# Two Helices Against a Greasy Groove: Mutating a Minibinder for an ABC System Middle Component

The surface covered here is mostly helical and mostly greasy, with charged residues scattered around its rim. It belongs to the three component ABC system middle component from Enterobacterales, and the binder is a 64-residue minibinder that lays two helices across it.

Target sequence: MIVTHDIYAETNPAFCSLVISQFCNYYKLSVGKNPNIVLVYLILPLVLSNDLDQTFLKTNIKTGLLVWLDRNPSILINLDRRINSTLDISTEAIKFGCLTTILNLEDDGTISADISTLPRIKNNNAIMIKKSRQLGYWFSEMGSARATLEAMGLSL

Starting binder sequence: MSEKEKKKERIKIIFKFLDKLEDIVRELAKKMGKGKKSKKYYKKFFKKIDKLAEKFEKALEKIK

The two are predicted to dock like this:
Amino acid sequence: MIVTHDIYAETNPAFCSLVISQFCNYYKLSVGKNPNIVLVYLILPLVLSNDLDQTFLKTNIKTGLLVWLDRNPSILINLDRRINSTLDISTEAIKFGCLTTILNLEDDGTISADISTLPRIKNNNAIMIKKSRQLGYWFSEMGSARATLEAMGLSL
Amino acid sequence: MSEKEKKKERIKIIFKFLDKLEDIVRELAKKMGKGKKSKKYYKKFFKKIDKLAEKFEKALEKIK
């Protein structure tokens, strides 16, 4: 059973903006391009869900999205509910990032991060940072935002 | 327009874009819950995203 609303009620926009910045940075490190902003709406539902932490055991940036989903098909069952319950948190985190220049919304609808403006990240939330970084690589290797959404069970 | 005024106007444009984007993603989440996941749906979905990005780009151009 997934309890989506209570998990996200305690997360503030500044920390969520940092999580998003790690995703954007590692996506760009992987393929030299910024991610489409639509992809950001998948990050917090996956990173902030503690019940998914075990699915990241014995993975690294080279594992890949399709292998991760194949190992853990239950991730997709309630993804729509996770996305819906975090929409406002994601939007507020992106707004915070843009106000503080942690994030930059590009003219083409992609989003970039400027890590040089961040305070030093403490490892108190190391698992969430690890999850975000790995999703950056994994999503980037899909070749497009459409391919990522199709893999996440958003296509037939 | 001063640089300070341009920065404030840019933020307003970004926030308006993000609010509209959130509505489009909410629609996506509803379709996921109903099981409609066709390739034609994703083409239409990204067409909406592209149109929103075009409006965003044009709004930014007006304040340069």

On the target, the greasy ground includes Ile37, Val38, Tyr41, Leu87, Ile94, Leu99 and Leu149. Charge comes from Asp80, Lys95, Asp107, Arg146 and Glu150, among others. The binder's first helix runs through the middle of this surface, using residues such as Phe15, Leu18, Leu21 and Val25. A loop near Lys37 meets the target around Leu154, and the second helix adds Tyr42, Phe45, Phe46 and Phe56.

Every structure and outcome below was computed by a structure prediction model; none has been tested at the bench. Each candidate is compared with the parent sequence, meaning the best design up to that point.

## 1. Glu22Gln + Met32Ser

Both mutations fell on the binder's first helix. Glu22 lay against the target's Leu87 and hydrogen-bonded to Thr91, while Met32 reached Leu79, Asp80, Ile83 and Leu154.

Carrying Glu22Gln + Met32Ser, the complex was predicted to be much less stable than with the parent sequence, which was kept. Gln22 held on to Leu87 and Thr91 and added a hydrogen bond to Asp88, but Ser32 had no lasting contact. A likely reason is that serine is too small and polar to replace methionine in a greasy spot, though the pair was not separated.

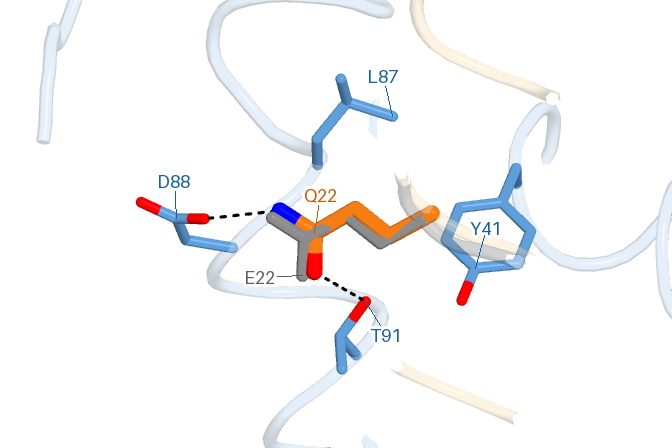
Glu22Gln, with the old side chain in gray, the new one in orange and the target's Tyr41, Leu87, Asp88 and Thr91 in blue. Each close-up shows one of several predicted models, with close polar atoms joined by dashes; the text follows the consensus of the predictions, so the two can differ.

## 2. Leu21Gln + Phe46Leu

Leu21, in the middle of the first helix, touched the target's Ile37 and Tyr41. Phe46, on the second helix, covered Ala145, Arg146 and Leu149.

Of the two, the parent sequence was the predicted better binder, and it stayed in place. Gln21 still met Ile37 and Tyr41, but Leu46 kept only Arg146. Tyr42 also lost its hydrogen bonds to the target's backbone at Leu154 and Ser155. Perhaps the smaller leucine could not cover what the phenylalanine had, and a polar glutamine may suit greasy neighbors poorly.

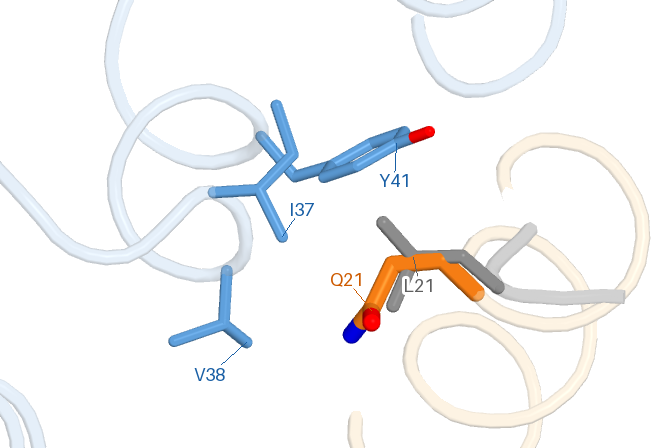
Leu21Gln beside the target's Ile37, Val38 and Tyr41.

## 3. Leu18Arg + Ala29Gly

Leu18 sat against the target's Ile94 and the side chain of Lys95. Further along the same helix, Ala29 touched Ile83 and Asn84.

With Leu18Arg + Ala29Gly, the predicted affinity of the binder for the target fell sharply, so neither mutation was carried forward. The model found no reliable placement for this candidate, leaving no new contacts to read. Arginine probably gave up a greasy contact with Ile94 and brought positive charge close to Lys95; the share due to glycine is unknown.

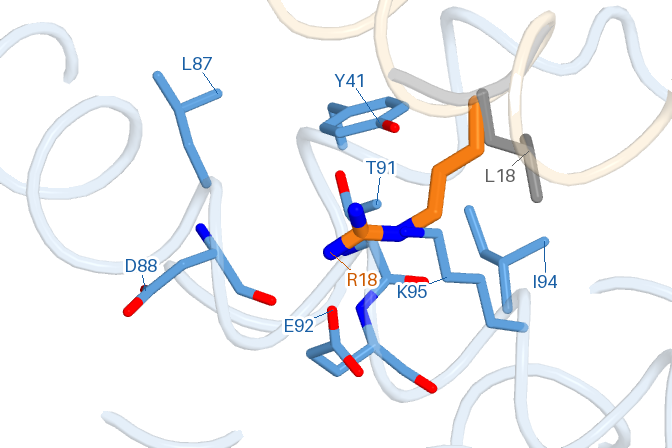
Leu18Arg laid onto the earlier design's pose, near the target's Tyr41, Leu87, Asp88, Thr91, Glu92, Ile94 and Lys95.

## 4. Met32Leu + Glu57Ala

Position 32 came up again, this time with a greasy replacement. Met32 touched the target's Leu79, Asp80, Ile83 and Leu154. On the second helix, Glu57 lay beside Asp107.

Introduced into the parent sequence, Met32Leu + Glu57Ala produced a predicted gain in binding, and both mutations were carried forward. The contacts do not obviously show why: Leu32 kept only Asp80, Ala57 stayed near Asp107, and Tyr42 lost its contacts with Leu154 and Ser155. One plausible factor is that alanine removed a negative charge facing the negative Asp107, but the two mutations were never tried apart.

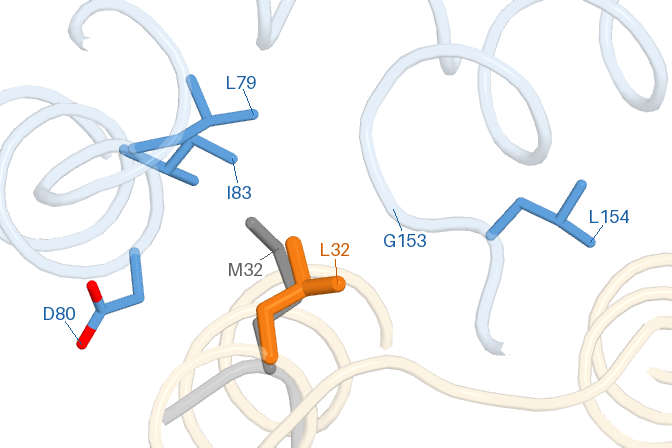
Met32Leu near the target's Leu79, Asp80, Ile83, Gly153 and Leu154.

## 5. Phe15Lys + Leu18Tyr

Both residues sat on the first helix. Phe15 covered the target's Lys95 and Leu99, and Leu18 lay against Ile94 and Lys95.

Carrying Phe15Lys + Leu18Tyr, the complex was predicted to be much less stable than the parent's, and the parent sequence stood. Again the model gave no trustworthy pose. The lysine probably hurt by placing a positive charge near Lys95 where an aromatic ring had been. Whether tyrosine alone would be tolerated cannot be told.

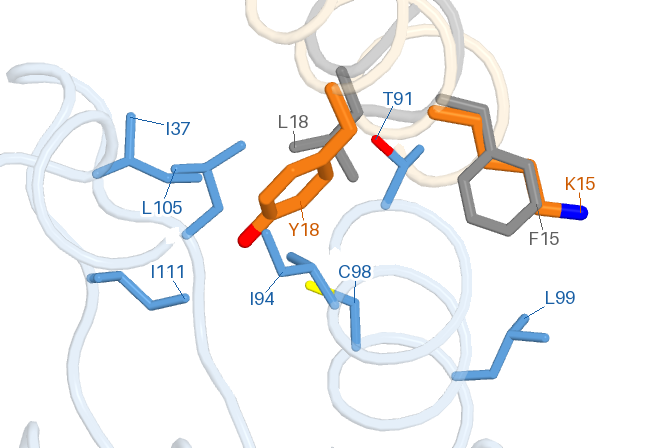
Phe15Lys and Leu18Tyr laid onto the earlier design's pose, near the target's Ile37, Thr91, Ile94, Cys98, Leu99, Leu105 and Ile111.

## 6. Leu21Pro + Arg26Lys

Leu21 still touched the target's Ile37 and Tyr41, and Arg26 rested on Leu87. The second mutation kept the positive charge; the first put a proline in the middle of a helix.

Of the two, the parent sequence was by far the better predicted binder, and it was retained. Pro21 kept Ile37 but lost Tyr41, Lys26 stayed on Leu87, and Asp19 lost its salt bridge with Lys95. Proline fits poorly inside a helix, so it is the likelier culprit, though the pairing leaves some doubt.

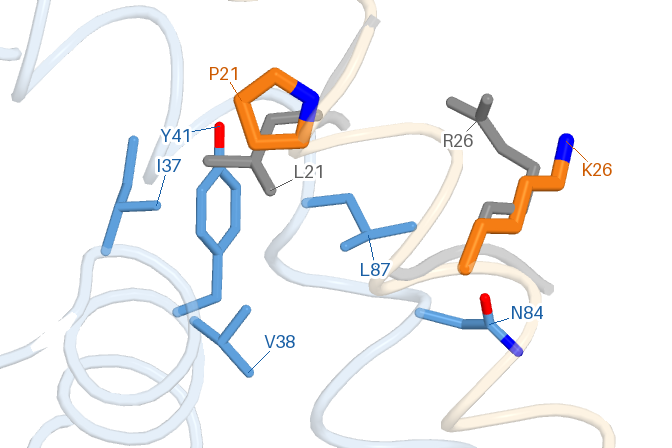
Leu21Pro and Arg26Lys near the target's Ile37, Val38, Tyr41, Asn84 and Leu87.

## 7. Leu21Phe

This mutation came alone. Leu21 was in contact with the target's Ile37 and Tyr41, and phenylalanine offered a larger, aromatic side chain that is just as greasy.

With Leu21Phe, the predicted affinity of the binder for the target rose, and the mutation was carried forward. Phe21 touched Ile37 and Leu105, while Ile14 and Leu18 also gained Leu105. Phe17 gave up its contacts with those same two target residues. The extra greasy bulk is a reasonable explanation, and here the gain belongs to a single mutation.

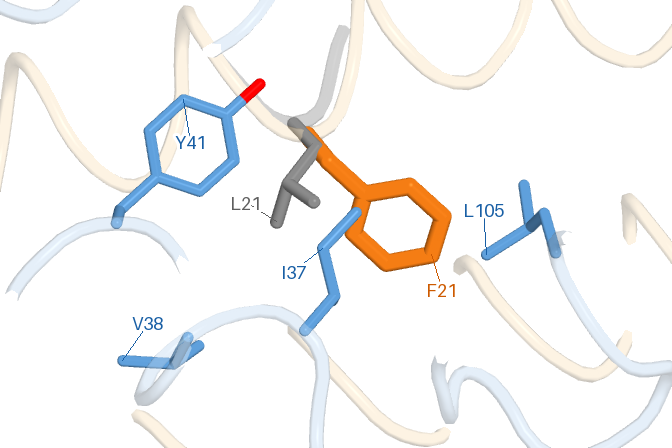
Leu21Phe among the target's Ile37, Val38, Tyr41 and Leu105.

## 8. Phe45Lys + Phe46Glu

These neighbors on the second helix both faced the target. Phe45 touched Val38 and Leu149; Phe46 covered Val38, Ala145, Arg146 and Leu149.

Introduced into the parent sequence, Phe45Lys + Phe46Glu produced a predicted loss in binding, and neither was kept. Lys45 made no steady contact. Glu46 formed a salt bridge with Arg146 but lost its other neighbors. It seems that one new charge pair did not make up for two aromatic rings.

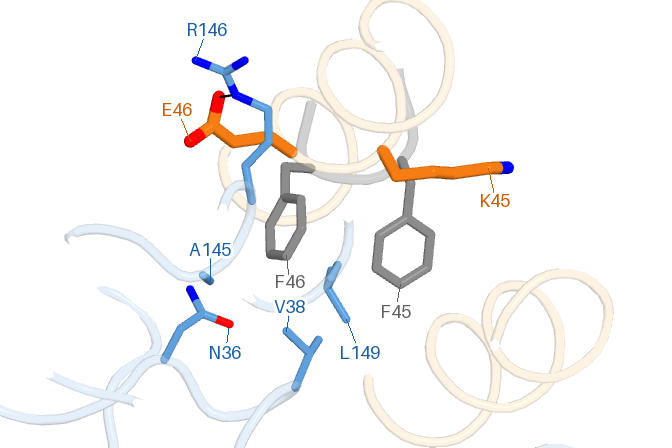
Phe45Lys and Phe46Glu near the target's Asn36, Val38, Ala145, Arg146 and Leu149.

## 9. Phe21Leu + Lys39Tyr

The first mutation returned position 21 to leucine, removing a ring that touched the target's Ile37 and Leu105. The second replaced Lys39, at the start of the second helix, which lay against Glu150 and Leu154.

Carrying Phe21Leu + Lys39Tyr, the complex was predicted to be much less stable than the parent's, so Phe21 and Lys39 both remained. No dependable pose emerged. The loss of Phe21 agrees with the earlier single mutation, and losing a positive charge near Glu150 may have added to the damage.

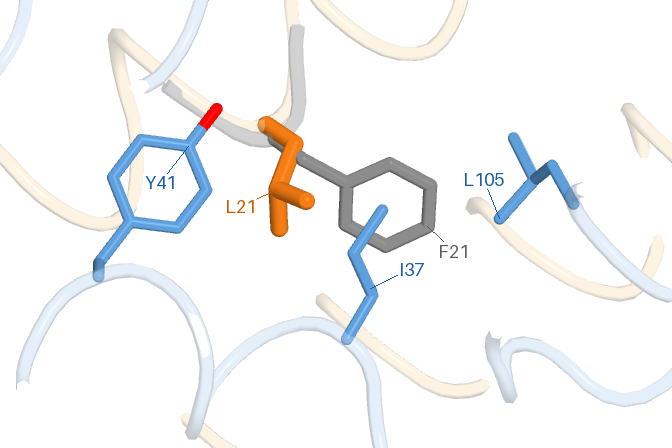
Phe21Leu near the target's Ile37, Tyr41 and Leu105.

## 10. Val25Ile + Lys36Arg

Val25, on the first helix, touched the target's Tyr41 and Leu87. In the loop, Lys36 lay along Leu154 and Leu156.

Of the two, neither was predicted to be clearly the better binder, and the parent sequence was kept. Ile25 held both contacts and added Val38, whereas Arg36 was left with only a faint touch on Ser155. The slightly larger isoleucine may have gained about what the loop lost.

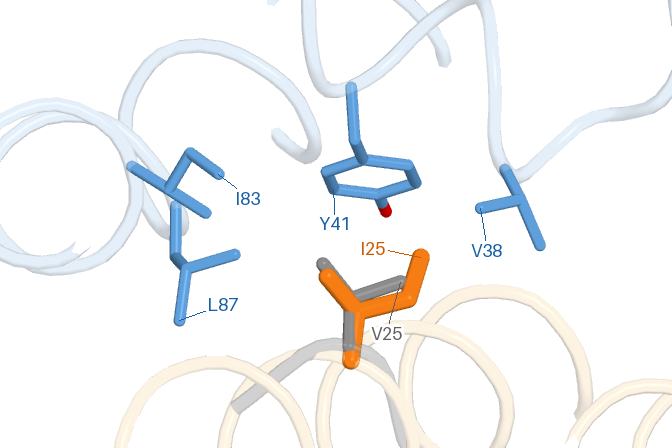
Val25Ile near the target's Val38, Tyr41, Ile83 and Leu87.

## 11. Asp19Thr + Ala53Phe

Asp19 formed a salt bridge with the target's Lys95. Ala53, on the second helix, touched Asp108.

With Asp19Thr + Ala53Phe, the predicted affinity of the binder for the target stayed about where it was, and the parent sequence was unchanged. Thr19 made no steady contact, so the salt bridge was gone. Phe53 reached Asn36, Ile37, Asp108 and Gly109. The larger side chain may have offset the lost charge pair, but only separate variants could show that.

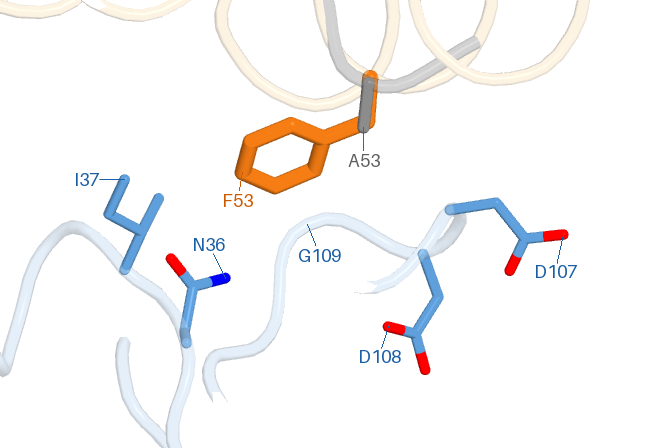
Ala53Phe near the target's Asn36, Ile37, Asp107, Asp108 and Gly109.

## 12. Tyr42Ser + Phe45Glu

Two aromatic residues of the second helix were replaced. Tyr42 touched the target's Leu149 and Glu150, and Phe45 touched Val38 and Leu149.

Introduced into the parent sequence, Tyr42Ser + Phe45Glu produced a large predicted loss in binding, and both were dropped. Ser42 only grazed Leu156, and Glu45 found no steady partner. The likely reason is the loss of two large aromatic side chains from around Leu149.

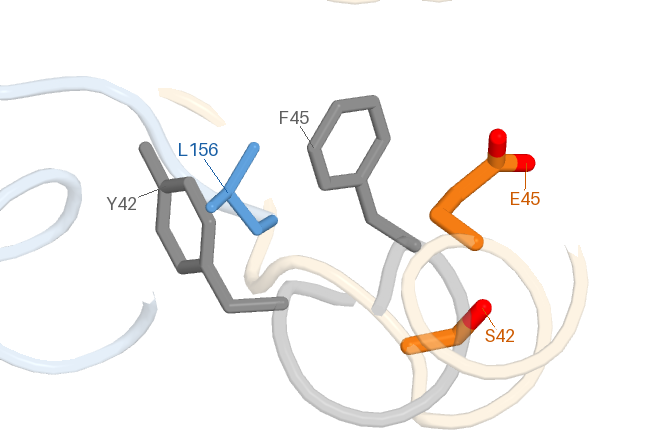
Tyr42Ser and Phe45Glu, with the old binder laid onto the new pose, near the target's Leu156.

## 13. Lys37Asn + Leu60Ile

Both positions had only light contact at this stage: Lys37 with the target's Gly153 and Leu154, and Leu60, near the end of the second helix, with Asp107.

Carrying Lys37Asn + Leu60Ile, the complex was predicted to be about as stable as the parent's, which was kept. Asn37 gained a hydrogen bond to the backbone of Gly153, and Ile60 still grazed Asp107. Isoleucine and leucine are alike in size and greasiness, which fits the small effect.

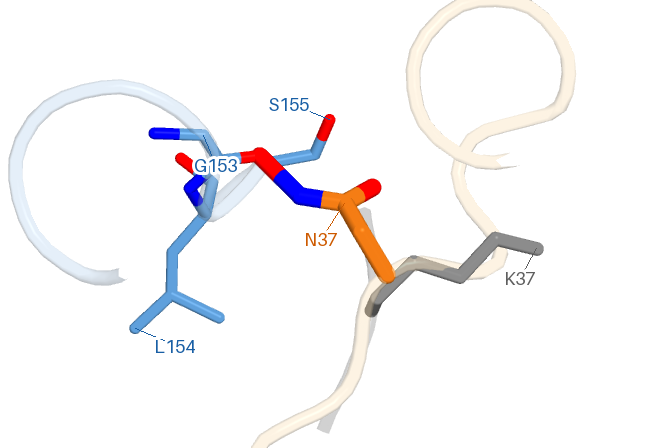
Lys37Asn near the target's Gly153, Leu154 and Ser155.

## 14. Lys39Arg + Lys43Ala

Lys39 lay against the target's Glu150 and Leu154. One turn along the second helix, Lys43 touched Arg146.

Of the two, neither was the clear favorite as the predicted better binder, so the parent sequence stayed. Arg39 formed a salt bridge with Glu150 but lost Leu154, and Ala43 had little left to do with Arg146. Keeping a positive charge opposite Glu150 may explain why position 39 took this change calmly.

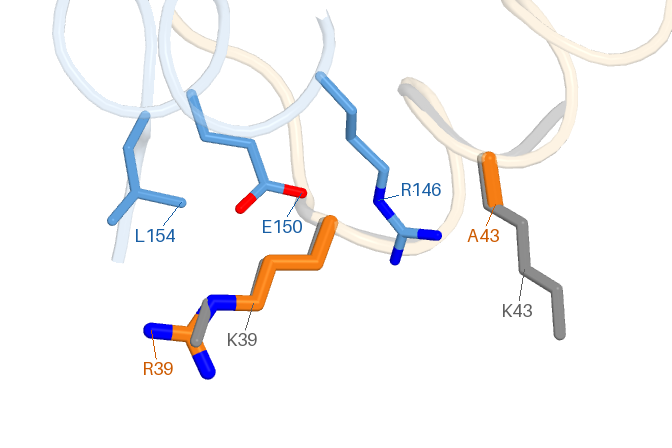
Lys39Arg and Lys43Ala near the target's Arg146, Glu150 and Leu154.

## 15. Lys36Ile + Ala53Ile

Two earlier positions returned with isoleucine. Lys36 lay against the target's Leu154 and Leu156, and Ala53 touched Asp108.

With Lys36Ile + Ala53Ile, the predicted affinity of the binder for the target rose, and both mutations were carried forward. Residue 36 now made a backbone-to-backbone hydrogen bond with Ser155, and Ile53 added Gly109 to Asp108. Phe17 also regained Ile37 and Leu105. Greasier side chains may suit both places, but the credit cannot be divided.

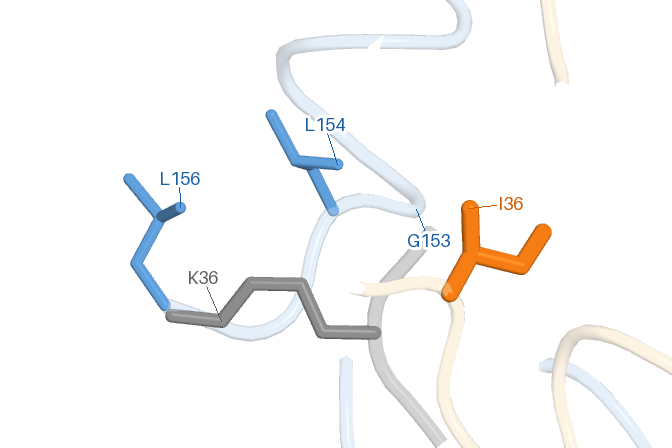
Lys36Ile near the target's Gly153, Leu154 and Leu156.

## 16. Leu18Asp + Ala57His

Leu18 touched the target's Ile94 and Lys95, as it had from the start. Ala57 lay near Asp107.

Introduced into the parent sequence, Leu18Asp + Ala57His produced a large predicted loss in binding, and the parent sequence held. The model offered no reliable pose. Aspartate carries the charge opposite to that of Lys95, yet this did not rescue the candidate; losing leucine's greasy contact probably mattered more, with histidine's part unresolved.

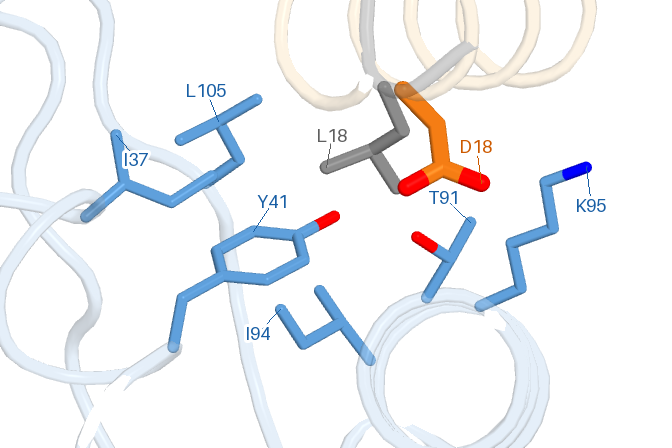
Leu18Asp laid onto the earlier design's pose, near the target's Ile37, Tyr41, Thr91, Ile94, Lys95 and Leu105.

## 17. Phe46Trp

Again a single mutation. Phe46 covered the target's Val38, Ala145, Arg146 and Leu149, and tryptophan is a larger aromatic residue.

Carrying Phe46Trp, the complex was predicted to be about as stable as the parent's, so Phe46 was kept. Trp46 held Val38, Ala145 and Arg146 but lost Leu149. Both side chains are large and aromatic, which probably explains the even result.

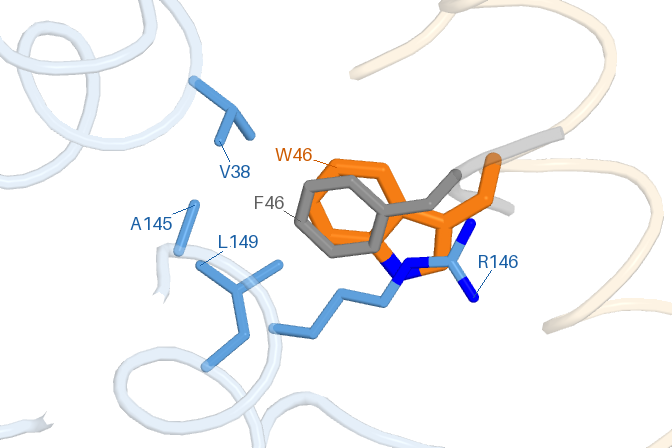
Phe46Trp near the target's Val38, Ala145, Arg146 and Leu149.

## The best design

The best design was the parent sequence left standing after the last comparison. It carries Leu21Phe, Met32Leu, Lys36Ile, Ala53Ile and Glu57Ala, and is predicted to bind far better than the starting design.

Final binder sequence: MSEKEKKKERIKIIFKFLDKFEDIVRELAKKLGKGIKSKKYYKKFFKKIDKLIEKFAKALEKIK

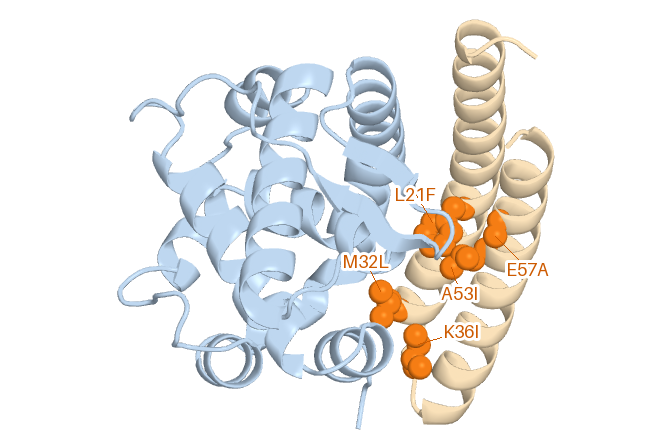
The whole final complex, with the target in pale blue, the binder in pale orange and the side chains that differ from the start as orange spheres.

## What this target wants from a binder

The predictions favor a greasy stripe along the first helix. Position 21 gives the clearest lesson: phenylalanine beat leucine on its own, while glutamine and proline appeared in losing pairs. Position 18 favors leucine beside Ile94 and Lys95, since arginine, tyrosine and aspartate all came with large losses, though always with a partner. Phe15 also looks worth keeping, and position 32 seems to prefer leucine to serine.

On the second helix, the predictions favor aromatic residues at 42, 45 and 46, facing Val38, Leu149 and their neighbors. At 46, tryptophan matched phenylalanine; leucine and glutamate came in losing pairs. Isoleucine at 36 and 53 looks favorable as a pair.

Charge seems to work best at the rim. A positive residue at 39 suits Glu150, and avoiding a negative one at 57, near Asp107, is sensible but unproven. The salt bridge from Asp19 to Lys95 may be dispensable when contact is gained elsewhere. Above all, the predictions advise against trading large greasy residues in the center for charged or small polar ones, even when a new salt bridge or hydrogen bond appears in return.